Mutating an antibody Fv against hemerythrin

The target was hemerythrin from Nautiliaceae, possibly a single domain of the protein.

Target sequence: MELNQVAFEPMNEVHNREAEILEKLLQAIEHKEPLEEVYEEFVKDVENHFSFEQELMEKYNFFAKMPHKMEHDKILNELYELRNDLNNYEKMEKYFKEHFIPWLHNHIATMDTVTAGFFNMVGATTN

Starting Fv, numbered sequentially along each chain: VH: EVKLLESGPGLVQPSQTLSLTCTVSGFSLTDYIVSWVRQPPGKGLEWIAAIVPNGRSRYNSALKSRLSINRDTSKSQVFLKMNSLQTEDTAIYFCTRIDESMTFDYWGPGTMVTVSS VL: DIQMTQSPPSLSASLGDKVTITCQASQDLLSQVAWYQQKPGKAPRQLIRYASTLMLGTPSRFSGSGSGRDFSFSISNVASEDIASYYCLQSYPGLTFGAGTKLEIK

Co-folded model of the target and the binder:
């Protein structure tokens, strides 16, 4: 899976890691493997991804941090609810292919792009 | 209500230093990026400098060696200095605000600066 | 440095025409392009952000499209109040305007 690159490289690193774990999850769904371990690996990665961005947005007082966080929270809540459906491969496949992946591409192309531009402008660092 | 208002000398001589002030109201300089854009008569728009919420300065690379941007957050003022003025620096200078889309959402009316002997 | 090549430099249109202005970027900008209108003697006004999203108060006859490197701005049903110069702006990263397009009405 290829994701668009943004102007702040640490975000690209986090996005690429998530794409790798998502590919593992999609393979497990397709082959109807037990999902518990790979799903929790994916949810933890998404939590780390969102925490990384949100901590920087707070540290540098990004003026659009609230709408960005709200979109992150919506996705996490959806992922937490799906824990009840780990044996429903049709629902899982539909959610990721028809909702999560399109959301991720759009989120990177809009909110993450402007957030990365801001981090670049303020000279943000990951320390 | 968001407002930006430029003030400056109007007429200056070549080799002198330009000093411009932008006074802002309706927002805090610690929350938004404030920027300068210029436009020579009959020509297009050129971004020249910005100061970001943490006080870091950013400059157009072609002009960087001659520019200095600073602020006084308690007075809601942003200051632009440009050294070694040439006649080609004759332009309207606009103070602008950059919003969450990283584009200019509010503009001052501009102040004309003429560089002439 | 990102270059923005805007064309045409000028347009002459009749009332009711559709006109299109283009900007080509030297690298992929995703959707980080805005379009500005500047009437003579006035400060610029933002019409479009994110390549295609109309700002509040922008008439629906204005539109934008494109992503990546190629962006278009169109005015359908051109009116006399549309006499202005139009500029694209990239904000990914940096802040580079196109050279502008002057629109005149015949």
């Amino acid at each position: 899976m290829e994701l668009n690159q943004v102007a702040f490289e640490p975000m690209n690193e986090v996005h690429n890691r998530e794409a790798e774990i998502l590919e593992k999850l999609l393979q497990a769904i397709e082959h109807k493997e037990p999902l518990e371990e790979v799903y929790e690996e994916f949810v933890k990665d998404v939590e780390n991804h969102f925490s990384f961005e949100q901590e920087l947005m707070e540290k540098y007082n990004f003026f659009a941090k609230m709408p960005h966080k709200m979109e992150h929270d919506k996705i996490l809540n959806e992922l937490y609810e799906l824990r009840n459906d780990l044996n429903n491969y049709e629902k899982m496949e539909k959610y990721f292919k028809e909702h999560f992946i399109p959301w991720l591409h759009n989120h990177i192309a809009t909110m993450d792009t402007v957030t990365a531009g801001f981090f670049n402008m303020v000279g943000a660092t990951t320390n | 209500e968001v407002k930006l208002l430029e003030s400056g000398p109007g007429l200056v001589q070549p080799s002198q230093t330009l000093s411009l002030t932008c006074t802002v109201s309706g927002f805090s300089l610690t929350d938004y990026i404030v920027s300068w854009v210029r436009q020579p008569p009959g020509k297009g728009l050129e971004w020249i400098a910005a100061i970001v919420p943490n006080g870091r300065s950013r400059y157009n690379s072609a002009l960087k060696s001659r520019l200095s941007i600073n602020r006084d957050t308690s007075k809601s003022q942003v200051f632009l200095k440009m050294n070694s003025l040439q006649t080609e620096d004759t332009a309207i200078y606009f103070c602008t605000r950059i919003d969450e889309s990283m584009t200019f959402d509010y503009w001052g009316p501009g102040t004309m600066v003429t560089v002439s002997s | 440095d990102i270059q923005m090549t805007q064309s045409p430099p000028s347009l002459s249109a009749s009332l009711g025409d559709k006109v299109t202005i283009t900007c080509q970027a030297s690298q992929d900008l995703l959707s980080q392009v805005a379009w500005y209108q500047q009437k003579p003697g006035k400060a610029p006004r933002q019409l479009i952000r994110y390549a295609s999203t109309l700002m509040l108060g922008t008439p629906s006859r204005f539109s934008g499209s494109g992503s990546g490197r190629d962006f278009s701005f169109s005015i359908s049903n051109v009116a006399s109040e549309d006499i202005a110069s139009y500029y694209c702006l990239q904000s990914y990263p940096g802040l580079t305007f196109g050279a502008g397009t002057k629109l005149e009405i015949k």

All structures and outcomes here are computed predictions, not measurements.

The first design carried heavy D99E in CDR-H3, where the aspartate only grazed target F63. It ranked worse than the starting Fv, which served as the reference. No reliable pose emerged, so the cost of lengthening the acidic side chain could not be traced to a contact.

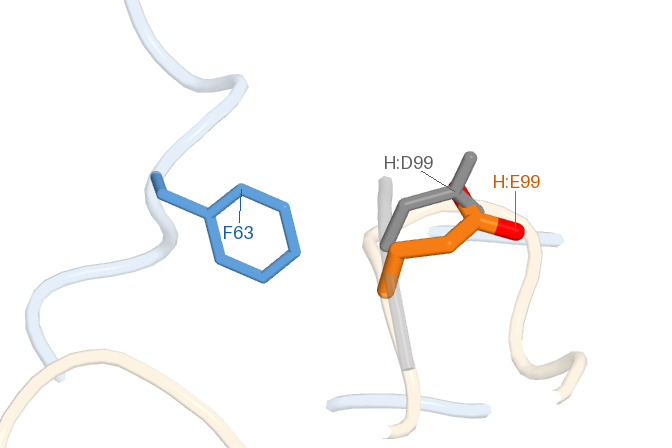
Heavy D99E near target F63, with the old side chain in gray, the new one in orange and target residues in blue. Throughout, dashed lines are the polar contacts of just the one model drawn; only those that persist from model to model count as bonds in the text.

The next design combined heavy Y32W/V52L with light Y50W/Y92M. Heavy Y32 had rested on target F63, heavy V52 on target M121 and V122, and light Y50 on target V114. Light Y92 had hydrogen bonded to the backbone of target Q5 and lain against V6, A7 and T113. The combination ranked far worse, and its placement was uncertain. Three side chains grew and a hydroxyl disappeared, but no single mutation could be blamed.

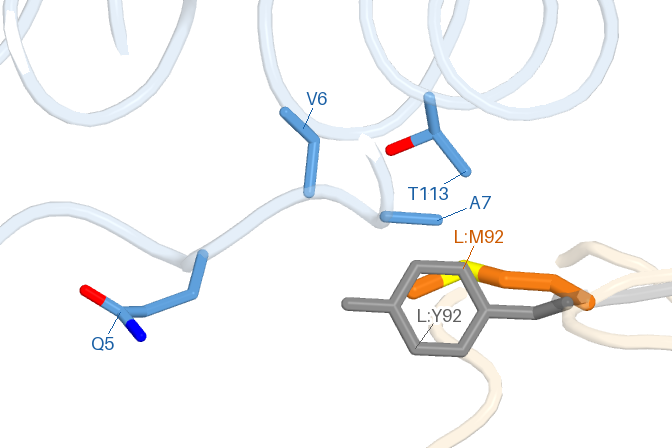
Light Y92M beside target Q5, V6, A7 and T113.

Light Y92H replaced that same CDR-L3 tyrosine with a smaller ring. The ranking was essentially unchanged. Histidine kept target V6 and T113 but gave up A7 and the bond to Q5. New contacts may have compensated: heavy I33 met target F118, and heavy R56 bonded to the backbone of target V122. The tyrosine was retained.

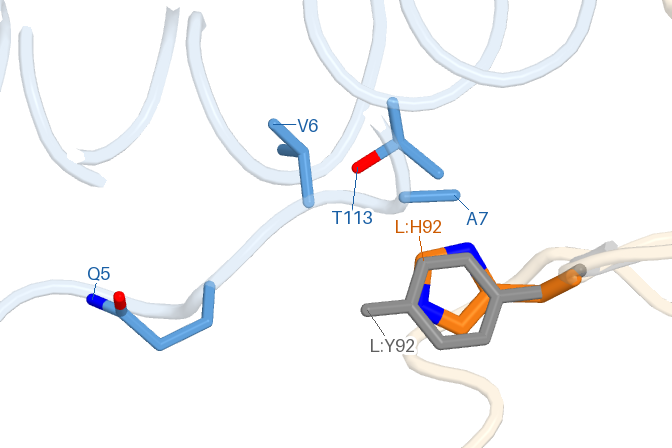
Light Y92H with target Q5, V6, A7 and T113.

Heavy D31M changed a CDR-H1 aspartate that hydrogen bonded to target N61. Binding was predicted to be weaker. The pose was unresolved, though methionine's inability to reproduce that polar interaction was a plausible cause.

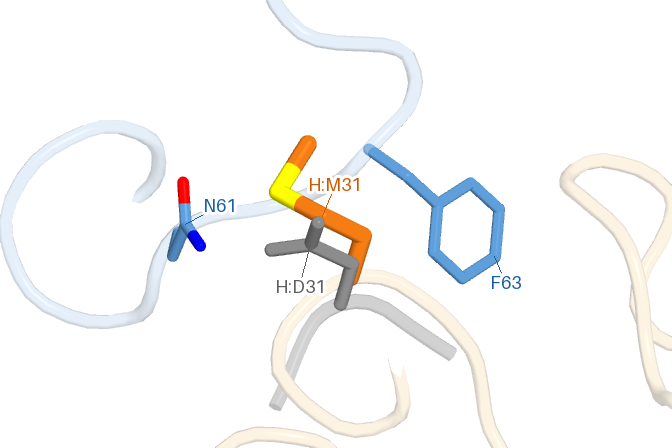
Heavy D31M near target N61 and F63.

In CDR-H2, heavy R58I replaced an arginine that bonded to the backbone of target N120 and M121 while leaning on M121. This design ranked worse and had no dependable pose. Isoleucine cannot donate side-chain hydrogen bonds to backbone carbonyls, which may explain the loss.

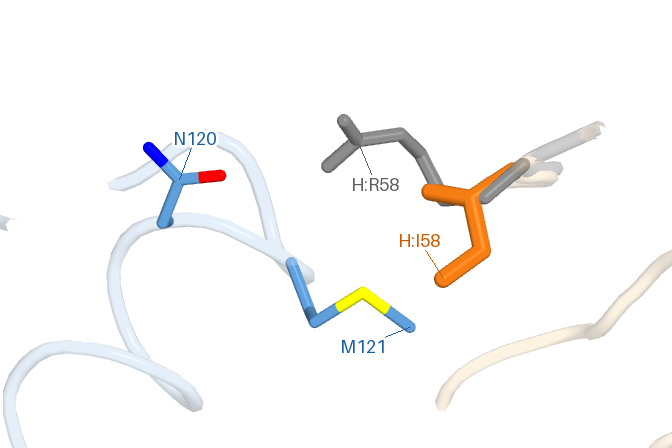
Heavy R58I, superposed on the reference pose, with target N120 and M121.

Heavy R56N altered a nearby arginine that lay against target G123. The variant was predicted to bind more weakly. Its contacts could not be established, although the loss of length or charge might have mattered.

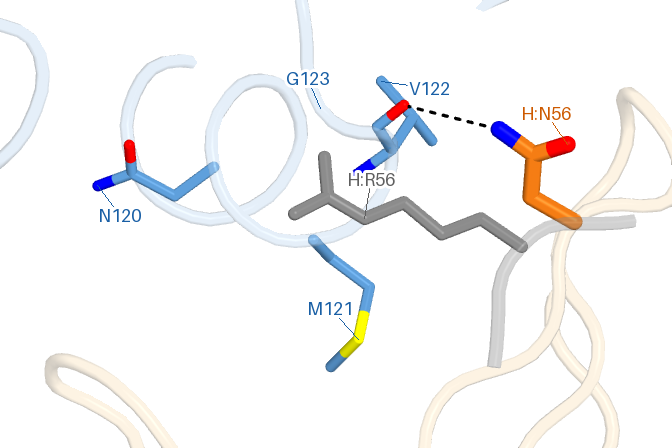
Heavy R56N alongside target N120, M121, V122 and G123.

Light Y50L exchanged the CDR-L2 ring resting on target V114 for an aliphatic side chain. It ranked below the reference. With no trustworthy pose, the contacts offered no explanation.

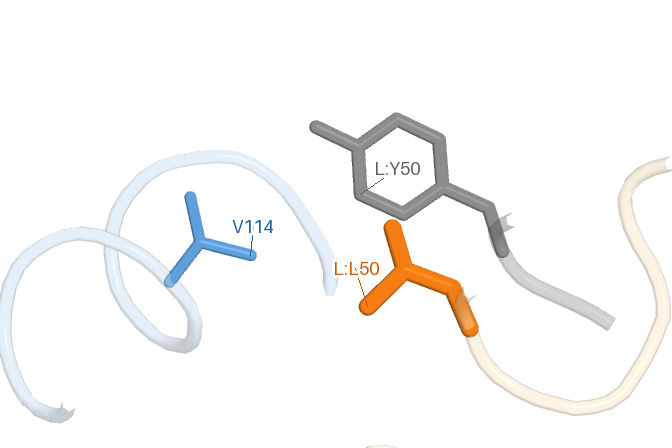
Light Y50L near target V114.

Heavy R58M put a long, flexible residue in place of the arginine bonded to target N120 and M121. Predicted binding weakened, and the pose was uncertain. Since isoleucine had also fared poorly, hydrophobic contact alone seemed unable to replace the guanidinium group.

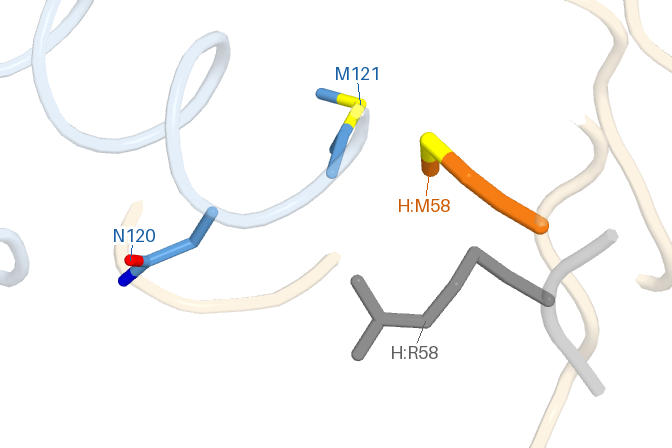
Heavy R58M with target N120 and M121.

Heavy S101N enlarged a CDR-H3 serine that only brushed target V114. The design ranked worse. It could not be placed with confidence, leaving the cause open.

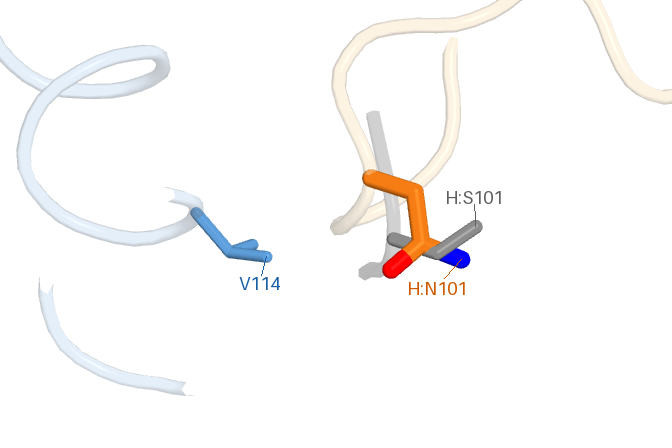
Heavy S101N near target V114.

Light P93A removed a CDR-L3 proline that sat against target A7. This design was predicted to bind far more tightly and became the reference. The alanine made only glancing contact with target A7 and N120, but its neighbor, light Y92, gained a hydrogen bond to the backbone of target V6. The backbone of heavy T30 also bonded to target N61, and heavy I33 met target F118, while heavy V52 lost target M121. Removing the rigid ring probably let the loop, and with it the Fv, settle differently.

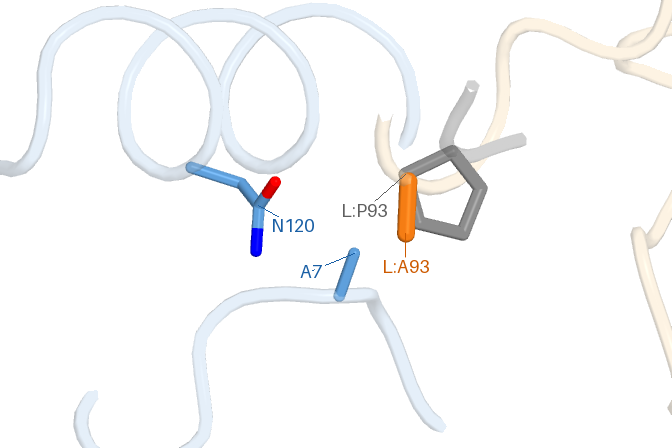
Light P93A beside target A7 and N120.

Heavy D31S/N54D/S101T were then combined with light L30H. In the new reference, the three heavy residues only skimmed target F63, Y60 and V114, respectively, while light L30 lay on target N4 and T113. The set ranked worse. The heavy replacements remained marginal, and the histidine kept leucine's contacts while bonding to the backbone of target Q5. Heavy R56 gained a bond to the backbone of target G123, but light Y92 lost its bond to target V6. The added hydrogen bonds were evidently not enough, though no one mutation could be singled out.

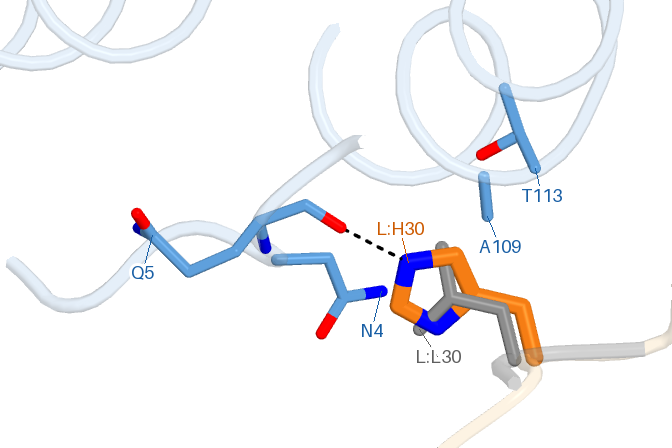
Light L30H among target N4, Q5, A109 and T113.

Light L30V shortened the CDR-L1 leucine that touched target N4 and T113. Tighter binding was predicted, and the mutation joined the reference. Valine kept N4 and traded T113 for A109, while light Q32 came to rest on target V114. The compact side chain may have let the loop sit more snugly against the target helix.

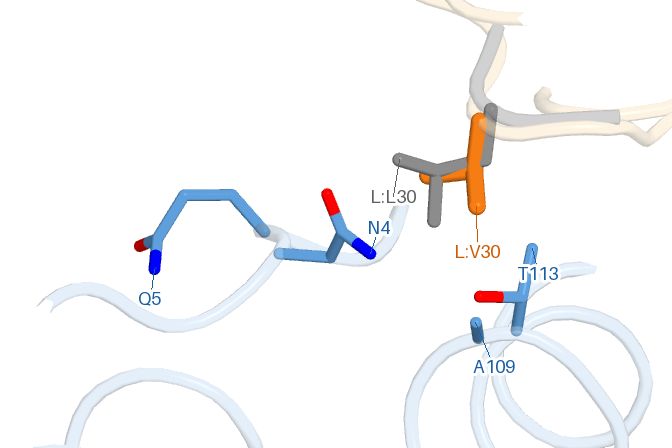
Light L30V among target N4, Q5, A109 and T113.

Heavy P53Q replaced a CDR-H2 proline lying against target F118. It ranked about level with the reference and was not kept. Glutamine preserved that contact, reached target F63 and bonded to the backbone of target N61. The cost of ordering and desolvating a flexible polar side chain may have offset these gains.

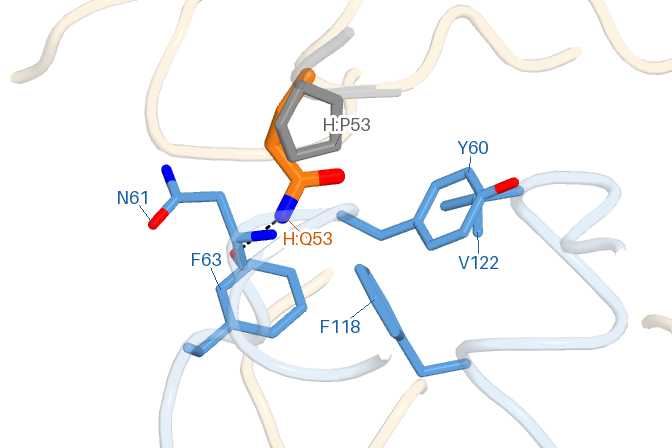
Heavy P53Q with target Y60, N61, F63, F118 and V122.

Heavy R56K changed an arginine that now only brushed target V122 and G123. Predicted binding was much the same, and the arginine stayed. Lysine made equally faint contacts, suggesting that either long, basic residue could serve at this edge.

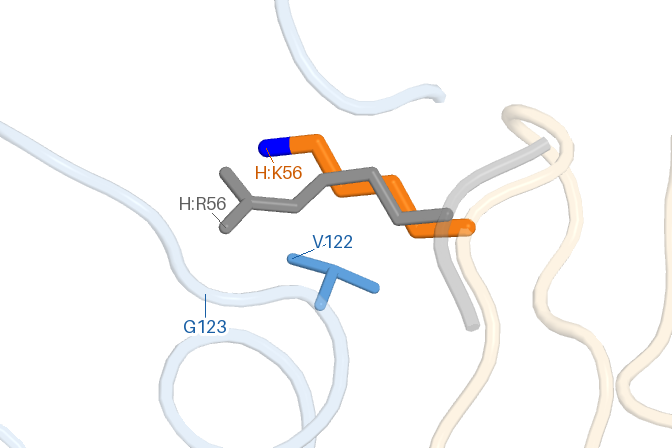
Heavy R56K near target V122 and G123.

Light Y50L was made in the current reference, where the tyrosine still rested on target V114. The design ranked better and became the new reference. Leucine moved onto target T110, and light S31 bonded to the backbone of target A109, although light Q32 lost target V114. The same mutation had ranked worse in the starting Fv, so its benefit apparently depended on light P93A, light L30V or both, perhaps through a changed fit of the light chain.

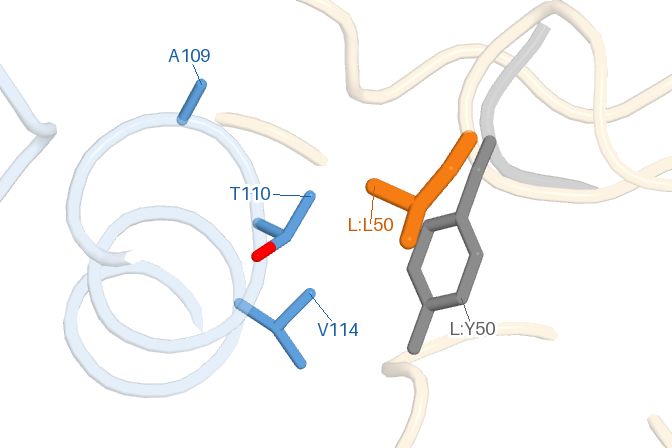
Light Y50L with target A109, T110 and V114.

Another design joined heavy Y32F/P53Q/R56Y to light S91P. Heavy Y32 and P53 had contacted target F63 and F118, respectively. Heavy R56 had by now been lying against target G123 and bonding to its backbone, and light S91 had grazed target G117. The variant was predicted to bind more weakly. Phenylalanine kept F63, glutamine again added N61 and F63, and proline remained marginal. Tyrosine covered V122 and G123 without the hydrogen bond. Heavy I33 gained target F63 and heavy R58 gained a bond to target N120, while heavy M102 lost target V114. Because heavy P53Q alone had been neutral earlier, the other mutations were likelier causes, but they could not be separated.

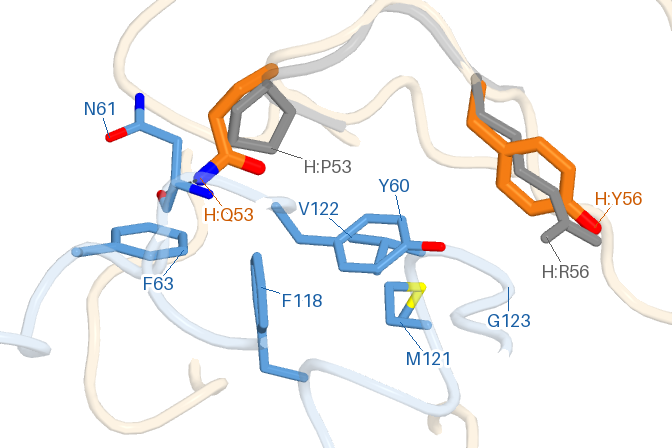
Heavy P53Q/R56Y with target Y60, N61, F63, F118, M121, V122 and G123.

Heavy V52T/D99F/S101Y were paired with light G94L. Heavy V52 had lain on target M121 and V122, and heavy D99 had no consistent contact. Heavy S101 had only brushed target V114, as light G94 had target N120 and M121. This design ranked better, and all four mutations were kept. Threonine preserved valine's contacts, and tyrosine only skimmed target F63 and V114. Heavy F99 and M102 now pressed on target F63, while heavy Y32 and E100 left it and E100 also lost target A64. Light L94 reached target M121. Better coverage of the hydrophobic F63 and M121 was a plausible reason, although no mutation was tested alone.

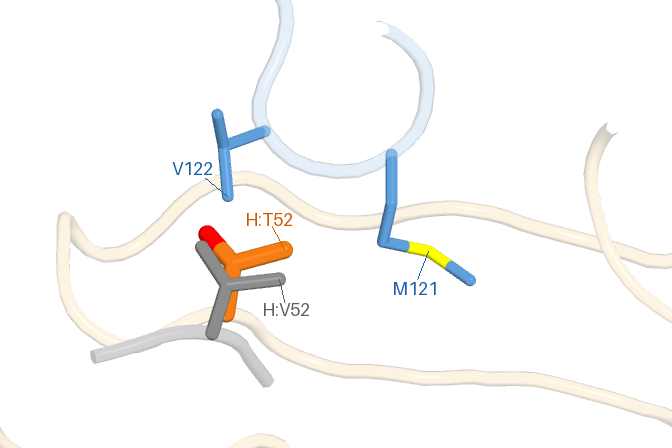
Heavy V52T beside target M121 and V122.

That design, carrying heavy V52T/D99F/S101Y and light L30V/Y50L/P93A/G94L, was the best overall. It ranked far better than the starting Fv, and its interface was predicted with confidence.

Final Fv: VH: EVKLLESGPGLVQPSQTLSLTCTVSGFSLTDYIVSWVRQPPGKGLEWIAAITPNGRSRYNSALKSRLSINRDTSKSQVFLKMNSLQTEDTAIYFCTRIFEYMTFDYWGPGTMVTVSS VL: DIQMTQSPPSLSASLGDKVTITCQASQDLVSQVAWYQQKPGKAPRQLIRLASTLMLGTPSRFSGSGSGRDFSFSISNVASEDIASYYCLQSYALLTFGAGTKLEIK

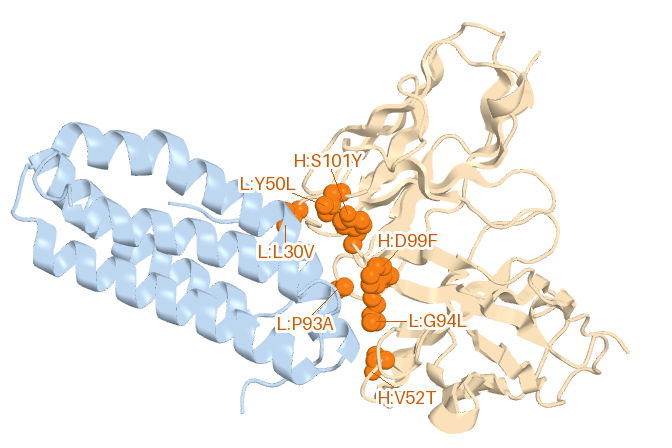
The final complex, with the target in pale blue, the Fv in pale orange and side chains that differ from the start as orange spheres.

The predictions favored nonpolar cover for target F63, F118 and M121, supplied by heavy I33, F99 and M102 and light L94 and L95, with heavy T52 against target M121 and V122. Around this patch they favored hydrogen-bonding side chains: heavy D31 for target N61, heavy N54 and R58 for the backbone from target N120 to V122, and light Y92 for the backbone of target Q5 and V6, though histidine was tolerated there in the starting Fv. Alanine in place of proline at light 93 gave the largest predicted gain. Smaller aliphatic residues suited light 30 and, after the earlier mutations, light 50, facing target A109 and T110. The predictions argued against hydrophobic replacements for heavy R58, methionine at heavy 31, glutamate at heavy 99 and asparagine at heavy 56 or 101, although these were tested only in the starting Fv and gave uncertain poses. Extra hydrogen bonds alone did not reliably improve the ranking.